Q: How does this starting nanobody sit on its target, a bacterial DUF2283 domain-containing protein?

Target: MAKTKVGIKEFDSSVIPYFLKFQQAHYWVDYDEETDTLYISFRKPQSANDSVMKGNFIYHYDNDRLVGVTVLHAKG

Nanobody: EVQLVESGGGLVQPGRSLTLSCAASGFTVNRFLMGWYRQAPGKQRELVAAILKGNENYADSVKGRFTISRDNAKNSIYLQMNSLRPEDTALYYCAAIDLDSYQHYWGQGTQVTVSS

Predicted starting complex, target first:
């Protein structure tokens, strides 16, 4: 059985080990193209009580638990 | 009600300096991600500088020339723009991002034009 859908990007499975290294059960990812900002949540609602910006990354914490990451200049 | 009001834009010659101001109301600037974006005609809006607590972020194109700062007493942020170039010409927007909801709040913008 031949099935090929022209123009559809194939899933890049090389990303899977990186998702597993996060050791998170859930990922919500939103990219805002207008602002070039990537929002990653590991819990919804995040309920963060502290956020720390280092370089292009903002780490969102609930106490010691990382609940999300915001990436500035995501595509550069 | 969240409001952001930019000021300080204008026409300046290349190599000169300009300071933008953004007065905020309806929230405290030290509790939001605050930033400056710019948009030139026909281009996408780009993040120029951002500040969260004591940490700053800059676009590569402005590093070493622009400085973002915050004055909690005046509930304001500023963008000091030094060594201005024609390619810095844009409408500059103050932005506030609620880190809980990711809601973006924008000012109306202030025009900066760098020309001989």
């Amino acid at each position: 059985m031949a099935k090929t859908k022209v123009g559809i990007k194939e899933f890049d499975s090389s990303v899977i080990p990186y998702f597993l290294k996060f050791q998170q059960a859930h990922y919500w990812v939103d990219y805002d193209e207008e602002t070039d900002t990537l929002y990653i949540s590991f819990r919804k609602p995040q309920s963060a009580n502290d956020s720390v910006m280092k370089g292009n990354f903002i780490y969102h914490y609930d106490n010691d638990r990382l609940v999300g990451v915001t990436v500035l200049h995501a595509k550069g | 009600e969240v409001q952001l009001v930019e000021s300080g834009g204008g026409l300046v010659q290349p190599g000169r300096s300009l300071t933008l101001s953004c007065a905020a109301s309806g929230f405290t600037v030290n509790r939001f991600l605050m930033g400056w974006y710019r948009q030139a005609p026909g281009k996408q809006r780009e993040l120029v500088a951002a500040i969260l607590k004591g940490n700053e972020n800059y676009a590569d194109s402005v590093k070493g020339r622009f400085t973002i700062s915050r004055d909690n007493a005046k509930n304001s942020i500023y963008l000091q723009m030094n060594s201005l170039r024609p390619e810095d010409t844009a409408l500059y927007y103050c932005a506030a991002i609620d880190l809980d909801s990711y809601q973006h709040y924008w000012g109306q913008g202030t025009q900066v034009t760098v020309s001989s």

A: Every structure and outcome here is predicted, with no binding measurements behind it. Numbering runs sequentially along each chain, not by an antibody scheme.

The binder's CDR2 lies against target Ser51, Met53 and nearby loops, with its Lys53 forming a salt bridge to target Asp50. CDR1 touches target Ile58, CDR3 covers target Tyr39, and the framework meets target Glu34, Thr35, Leu72 and His73.

Q: What does Y102R do in CDR3?

A: Binder Tyr102 rests on target Tyr39 and hydrogen-bonds to Gln46. The edit is expected to help binding, so this mutant becomes the baseline, the design that further edits build on and are compared with. Arginine keeps the contact with target Tyr39, hydrogen-bonds to Ser41 and forms a salt bridge with Asp30. Pairing with that acid probably explains the gain.

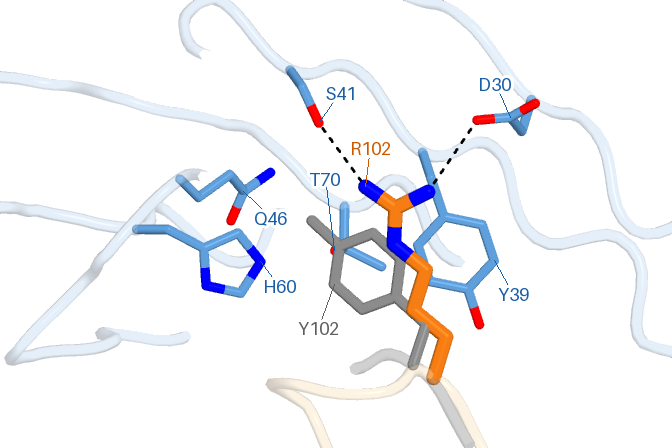
Y102R is shown near target Asp30, Tyr39, Ser41 and Gln46, with the old side chain gray, the new one orange and target residues blue. Here and below, any dashes link polar atoms that lie close in one sampled model; some don't hold up in repeat predictions, and the text doesn't count them.

Q: What about L52F with E56D, both in CDR2?

A: Binder Leu52 lies against target Ser51 and Met53, while Glu56 only grazes Met53. The pair is predicted to improve binding and is carried forward. Phe52 also reaches target Ile58, and Asp56 stays peripheral. Elsewhere, binder Tyr37 gains a hydrogen bond to the target's Thr35 backbone, while binder Arg45 loses its salt bridge to Glu34. Neither edit can be credited alone.

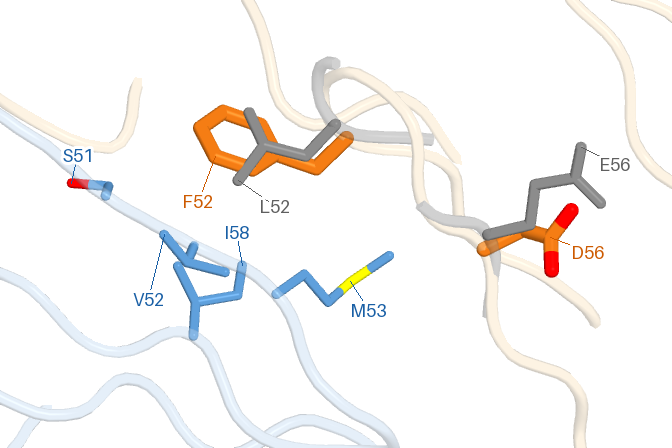
L52F and E56D appear beside target Ser51, Met53 and Ile58.

Q: And L33K, N57I and R102M together?

A: Binder Leu33 touches target Ile58 and Leu72, Asn57 hydrogen-bonds to target His73 and the Gly55 backbone, and Arg102 pairs with target Asp30. These edits are expected to hurt binding badly. The mutant cannot be placed reliably, so its contacts are unknown. Putting charge against hydrophobic residues while removing polar partners is a plausible cause.

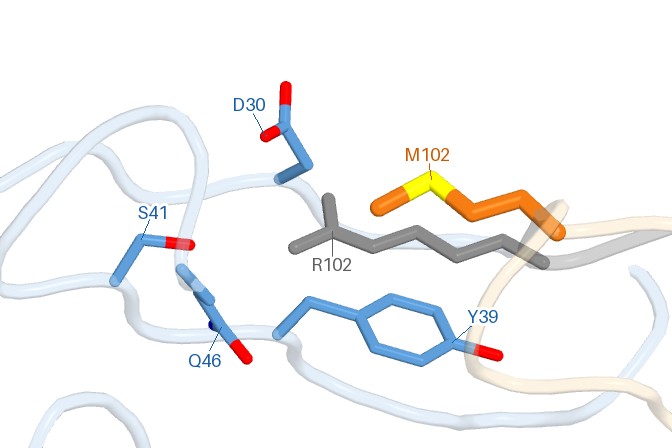
R102M is overlaid on the baseline's pose, near target Asp30, Tyr39 and Ser41.

Q: How do N55D, D56E and H104S fare?

A: Binder Asn55 contacts target Met53, which Asp56 hardly reaches. His104 in CDR3 hydrogen-bonds to target Asp32 and leans on Glu34 and Thr35. Predicted binding improves, making this the baseline. Ser104 hydrogen-bonds to target Glu34, positions 55 and 56 keep their contacts, and binder Asn57 picks up target Met53, Asn56 and Leu72. Better seating of CDR2 may contribute, though the responsible edit is unclear.

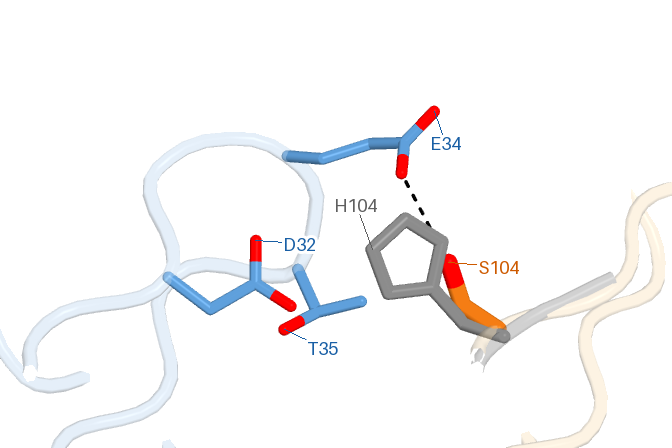
H104S is shown with target Asp32, Glu34 and Thr35.

Q: What happens with N57H alone?

A: Binder Asn57 nestles against target Met53 and Leu72, hydrogen-bonding to Asn56, His73 and the Gly55 backbone. Histidine is predicted to impair binding, so asparagine stays. The ring merely rests on target Asn56. A compact amide can donate and accept hydrogen bonds at once, and the larger ring probably cannot match its geometry.

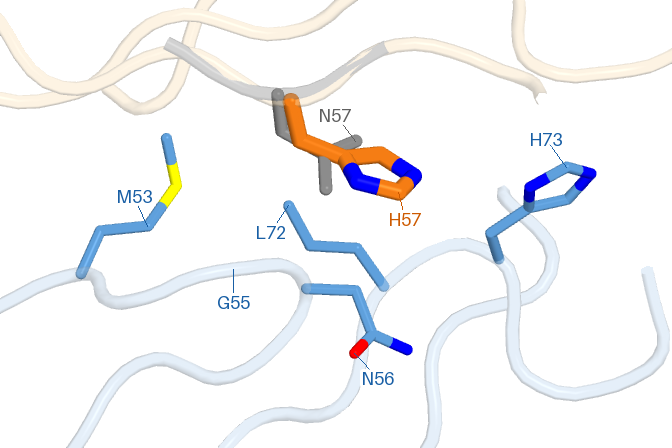
N57H sits among target Met53, Gly55, Asn56, Leu72 and His73.

Q: What of F52T, K53T and A59L?

A: Binder Phe52 covers target Ser51, Met53 and Ile58. Lys53 bonds to target Asp50 and the Ser51 backbone, and Ala59 skims target His73. A large loss of binding is expected. Thr52 retains only Met53, Thr53 has no lasting contact, and Leu59 remains marginal. Threonine is probably too short to replace lysine's reach, and it offers less surface than phenylalanine.

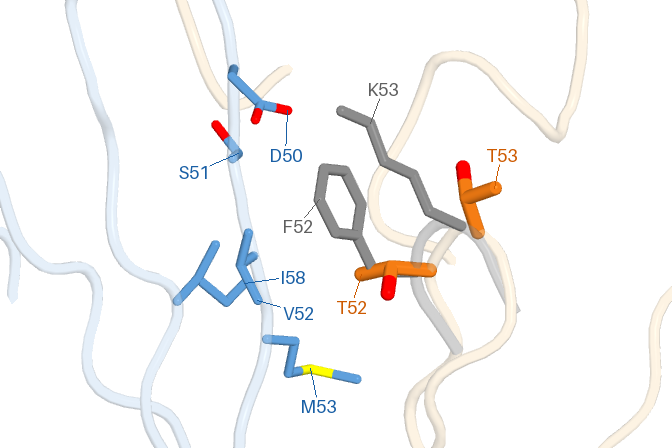
F52T and K53T face target Asp50, Ser51, Met53 and Ile58.

Q: Suppose N57S is combined with I97L?

A: Binder Asn57 has its hydrogen-bond network, and Ile97 in CDR3 touches target Thr35. This combination is expected to hurt binding. Ser57 keeps target Met53 and Asn56 but loses Gly55, Leu72 and His73, while Leu97 only brushes the surface. Either serine's shorter reach or leucine's different branching could be responsible.

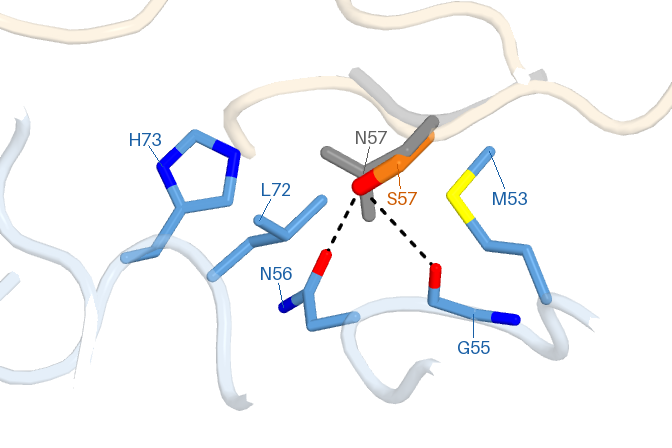
N57S is drawn with target Met53, Gly55, Asn56, Leu72 and His73.

Q: And I51W with F52T?

A: Binder Ile51 scarcely meets target Met53, whereas Phe52 spans Ser51, Met53 and Ile58. The pair is predicted to impair binding severely. No dependable binding arrangement emerges, so contacts cannot explain the result.

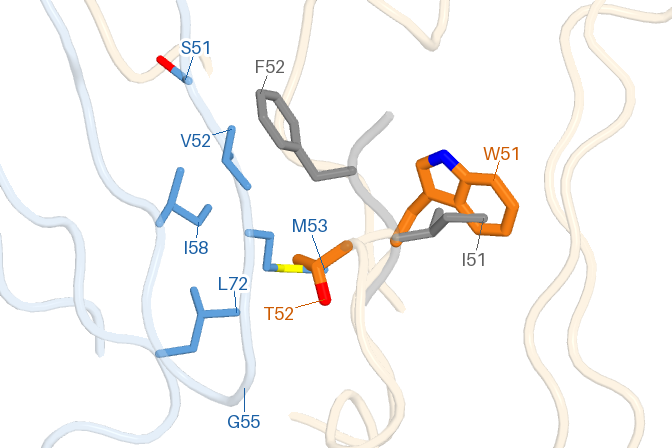
I51W and F52T are overlaid on the baseline's pose, near target Ser51, Met53 and Ile58.

Q: What does I51W do by itself?

A: Binder Ile51 has just that glancing contact with target Met53. Predicted binding is essentially unchanged, and the baseline stays. Tryptophan is equally detached from the target. This points to F52T, alone or in combination, as the trouble in the previous mutant.

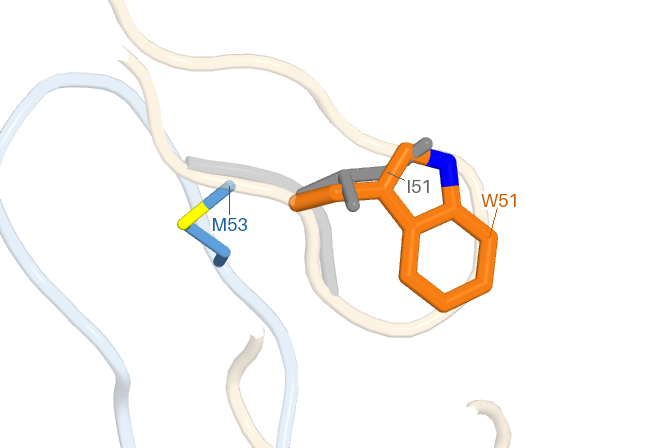
I51W is shown near target Met53.

Q: How about L33A, F52L and D55S?

A: Binder Leu33 touches target Ile58, Phe52 covers the patch around it, and Asp55 rests on target Met53. Together the edits are expected to hurt binding. Leu52 keeps phenylalanine's partners and Ser55 adds a hydrogen bond to the Met53 backbone, but Ala33 nearly loses Ile58. That lost hydrophobic contact is a plausible cost, although it is not isolated.

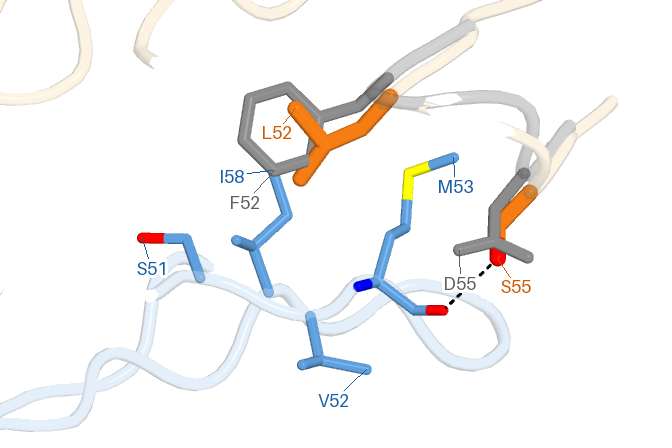
F52L and D55S appear alongside target Ser51, Met53 and Ile58.

Q: What comes of Y58Q with I97L?

A: Binder Tyr58 grazes target His73, and Ile97 sits against target Thr35. The prediction is impaired binding. Gln58 stays peripheral, Leu97 only skims target Thr35, Thr37 and Tyr39, and binder Asn57 slips off Met53 and Leu72. Both mutants containing I97L fare worse, suggesting that isoleucine's shape fits better, but each has another edit.

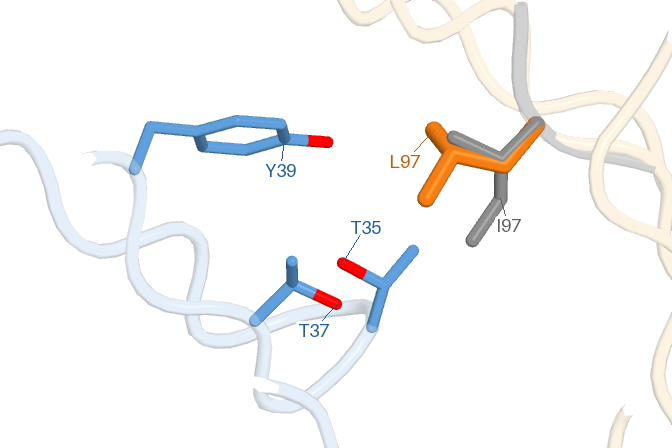
I97L is shown beside target Thr35, Thr37 and Tyr39.

Q: And F52L on its own?

A: Binder Phe52 contacts target Ser51, Met53 and Ile58. Leucine is expected to leave binding about the same, so the baseline keeps phenylalanine. Leu52 reaches the same residues, which suggests that a sizeable hydrophobic side chain suffices, aromatic or not. It also shifts suspicion toward L33A or D55S in the earlier triple mutant.

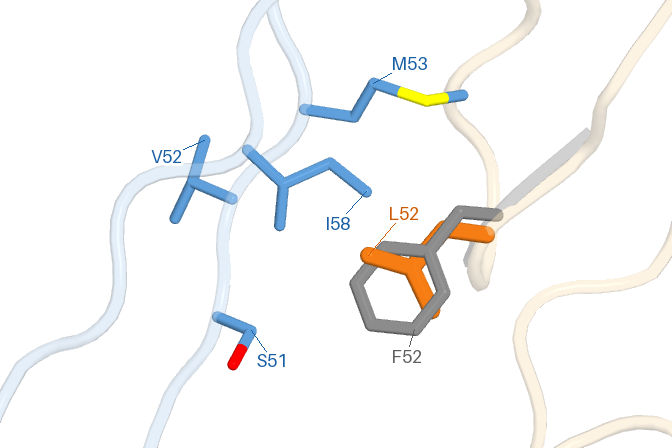
F52L faces target Ser51, Val52, Met53 and Ile58.

Q: What follows from A50R and D55N?

A: Binder Ala50 lies just within reach of target Met53 and Leu72, and Asp55 touches Met53. This mutant is predicted to impair binding greatly. Arg50 hydrogen-bonds to target Thr37 and the Thr35 backbone and meets Leu72, while Asn55 keeps Met53. Those contacts do not explain the loss, though burying a large charged group may be costly.

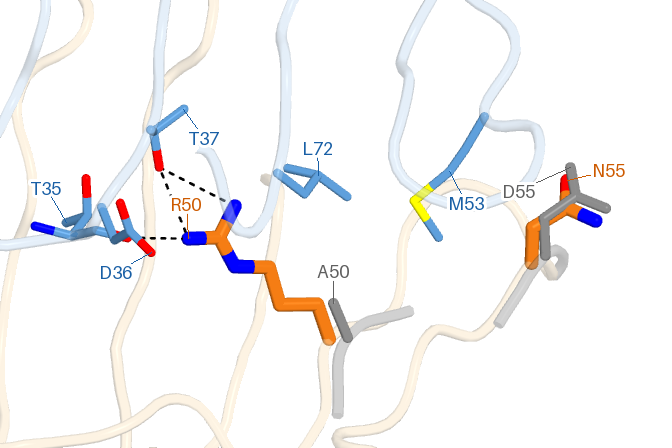
A50R and D55N are drawn with target Thr35, Thr37, Met53 and Leu72.

Q: How does K53T with L99F compare?

A: Binder Lys53 holds target Asp50 and the Ser51 backbone, and Leu99 in CDR3 lies on target Ile58 and His60. The edits are expected to hurt binding. Phe99 keeps its partners and adds target Thr70, but Thr53 makes no stable contact. Losing lysine's salt bridge and hydrogen bond is the likelier cause.

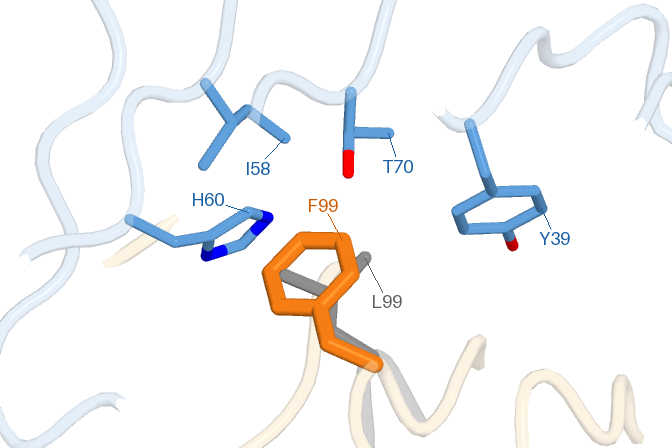
L99F sits near target Tyr39, Ile58, His60 and Thr70.

Q: What about Y58H, I97Q and S104K?

A: Binder Tyr58 brushes target His73, Ile97 touches target Thr35, and Ser104 hydrogen-bonds to target Glu34. Impaired binding is predicted. Lys104 forms salt bridges with target Asp32 and Glu34, Gln97 hydrogen-bonds to target Tyr39, and His58 has no steady partner. Meanwhile, binder Tyr37 loses its bond to the Thr35 backbone. The new polar pairs may not repay that loss and the cost of shedding water.

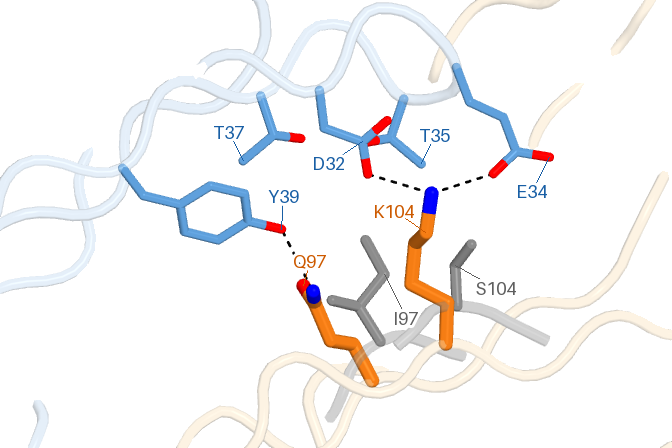
S104K and I97Q appear with target Asp32, Glu34, Thr35 and Tyr39.

Q: And F52K with N57F?

A: Binder Phe52 covers target Ser51, Met53 and Ile58, while Asn57 bonds to target Gly55, Asn56 and His73. These edits are expected to hurt binding sharply. Lys52 still touches Met53 and Ile58, Phe57 meets the loops without hydrogen bonds, and binder Lys53 loses its bond to the Ser51 backbone. Both sites seem mismatched, with charge on a greasy patch and a nonpolar ring among polar partners.

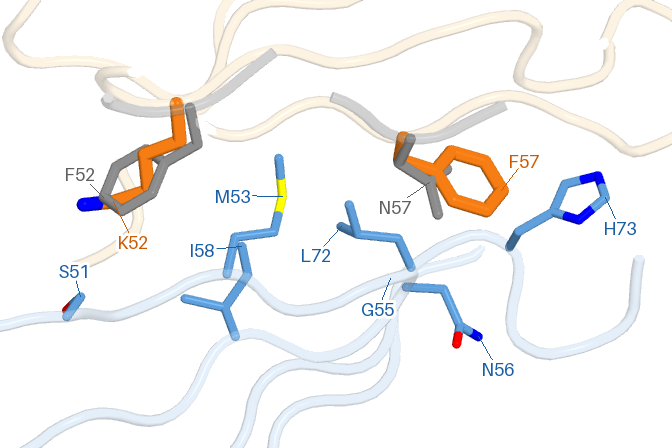
F52K and N57F are shown among target Met53, Gly55, Asn56, Ile58 and His73.

Q: Which design comes out best overall?

A: It is the baseline carrying L52F, N55D, Y102R and H104S, with position 56 back at glutamate. It is predicted to bind far better than the start, with moderate confidence in the modelled interface.

Its sequence: EVQLVESGGGLVQPGRSLTLSCAASGFTVNRFLMGWYRQAPGKQRELVAAIFKGDENYADSVKGRFTISRDNAKNSIYLQMNSLRPEDTALYYCAAIDLDSRQSYWGQGTQVTVSS

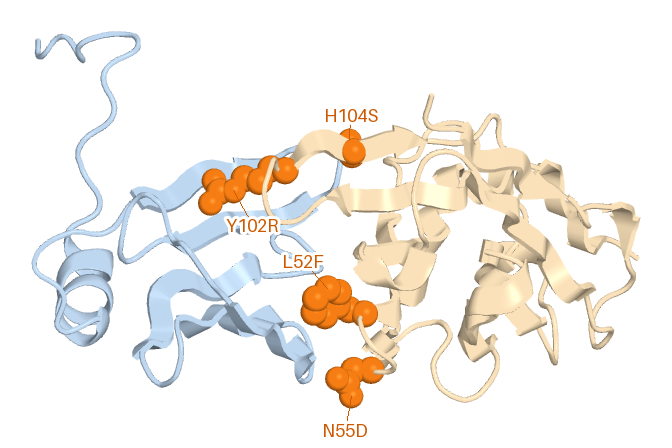
The whole complex shows the target in pale blue and the binder in pale orange, with side chains that differ from the start as orange spheres.

Q: What does this target want from a binder?

A: The predictions favor arginine at binder position 102, reaching target Asp30, Tyr39 and Ser41, and asparagine at 57, hydrogen-bonding to target Gly55, Asn56 and His73. Position 52 suits phenylalanine or leucine over target Met53 and Ile58. Single edits support these preferences.

Combined edits suggest, less firmly, keeping binder Lys53 for target Asp50, Leu33 for target Ile58 and Ile97 for target Thr35. The best design also sets Leu99 against target Ile58 and His60, and a small polar Ser104 beside target Glu34.

The predictions argue against threonine or lysine at binder position 52, arginine at 50 and rings at 57, although most of those come with other edits. Extra contacts alone are a poor guide, since mutants can gain salt bridges or hydrogen bonds and still lose predicted binding.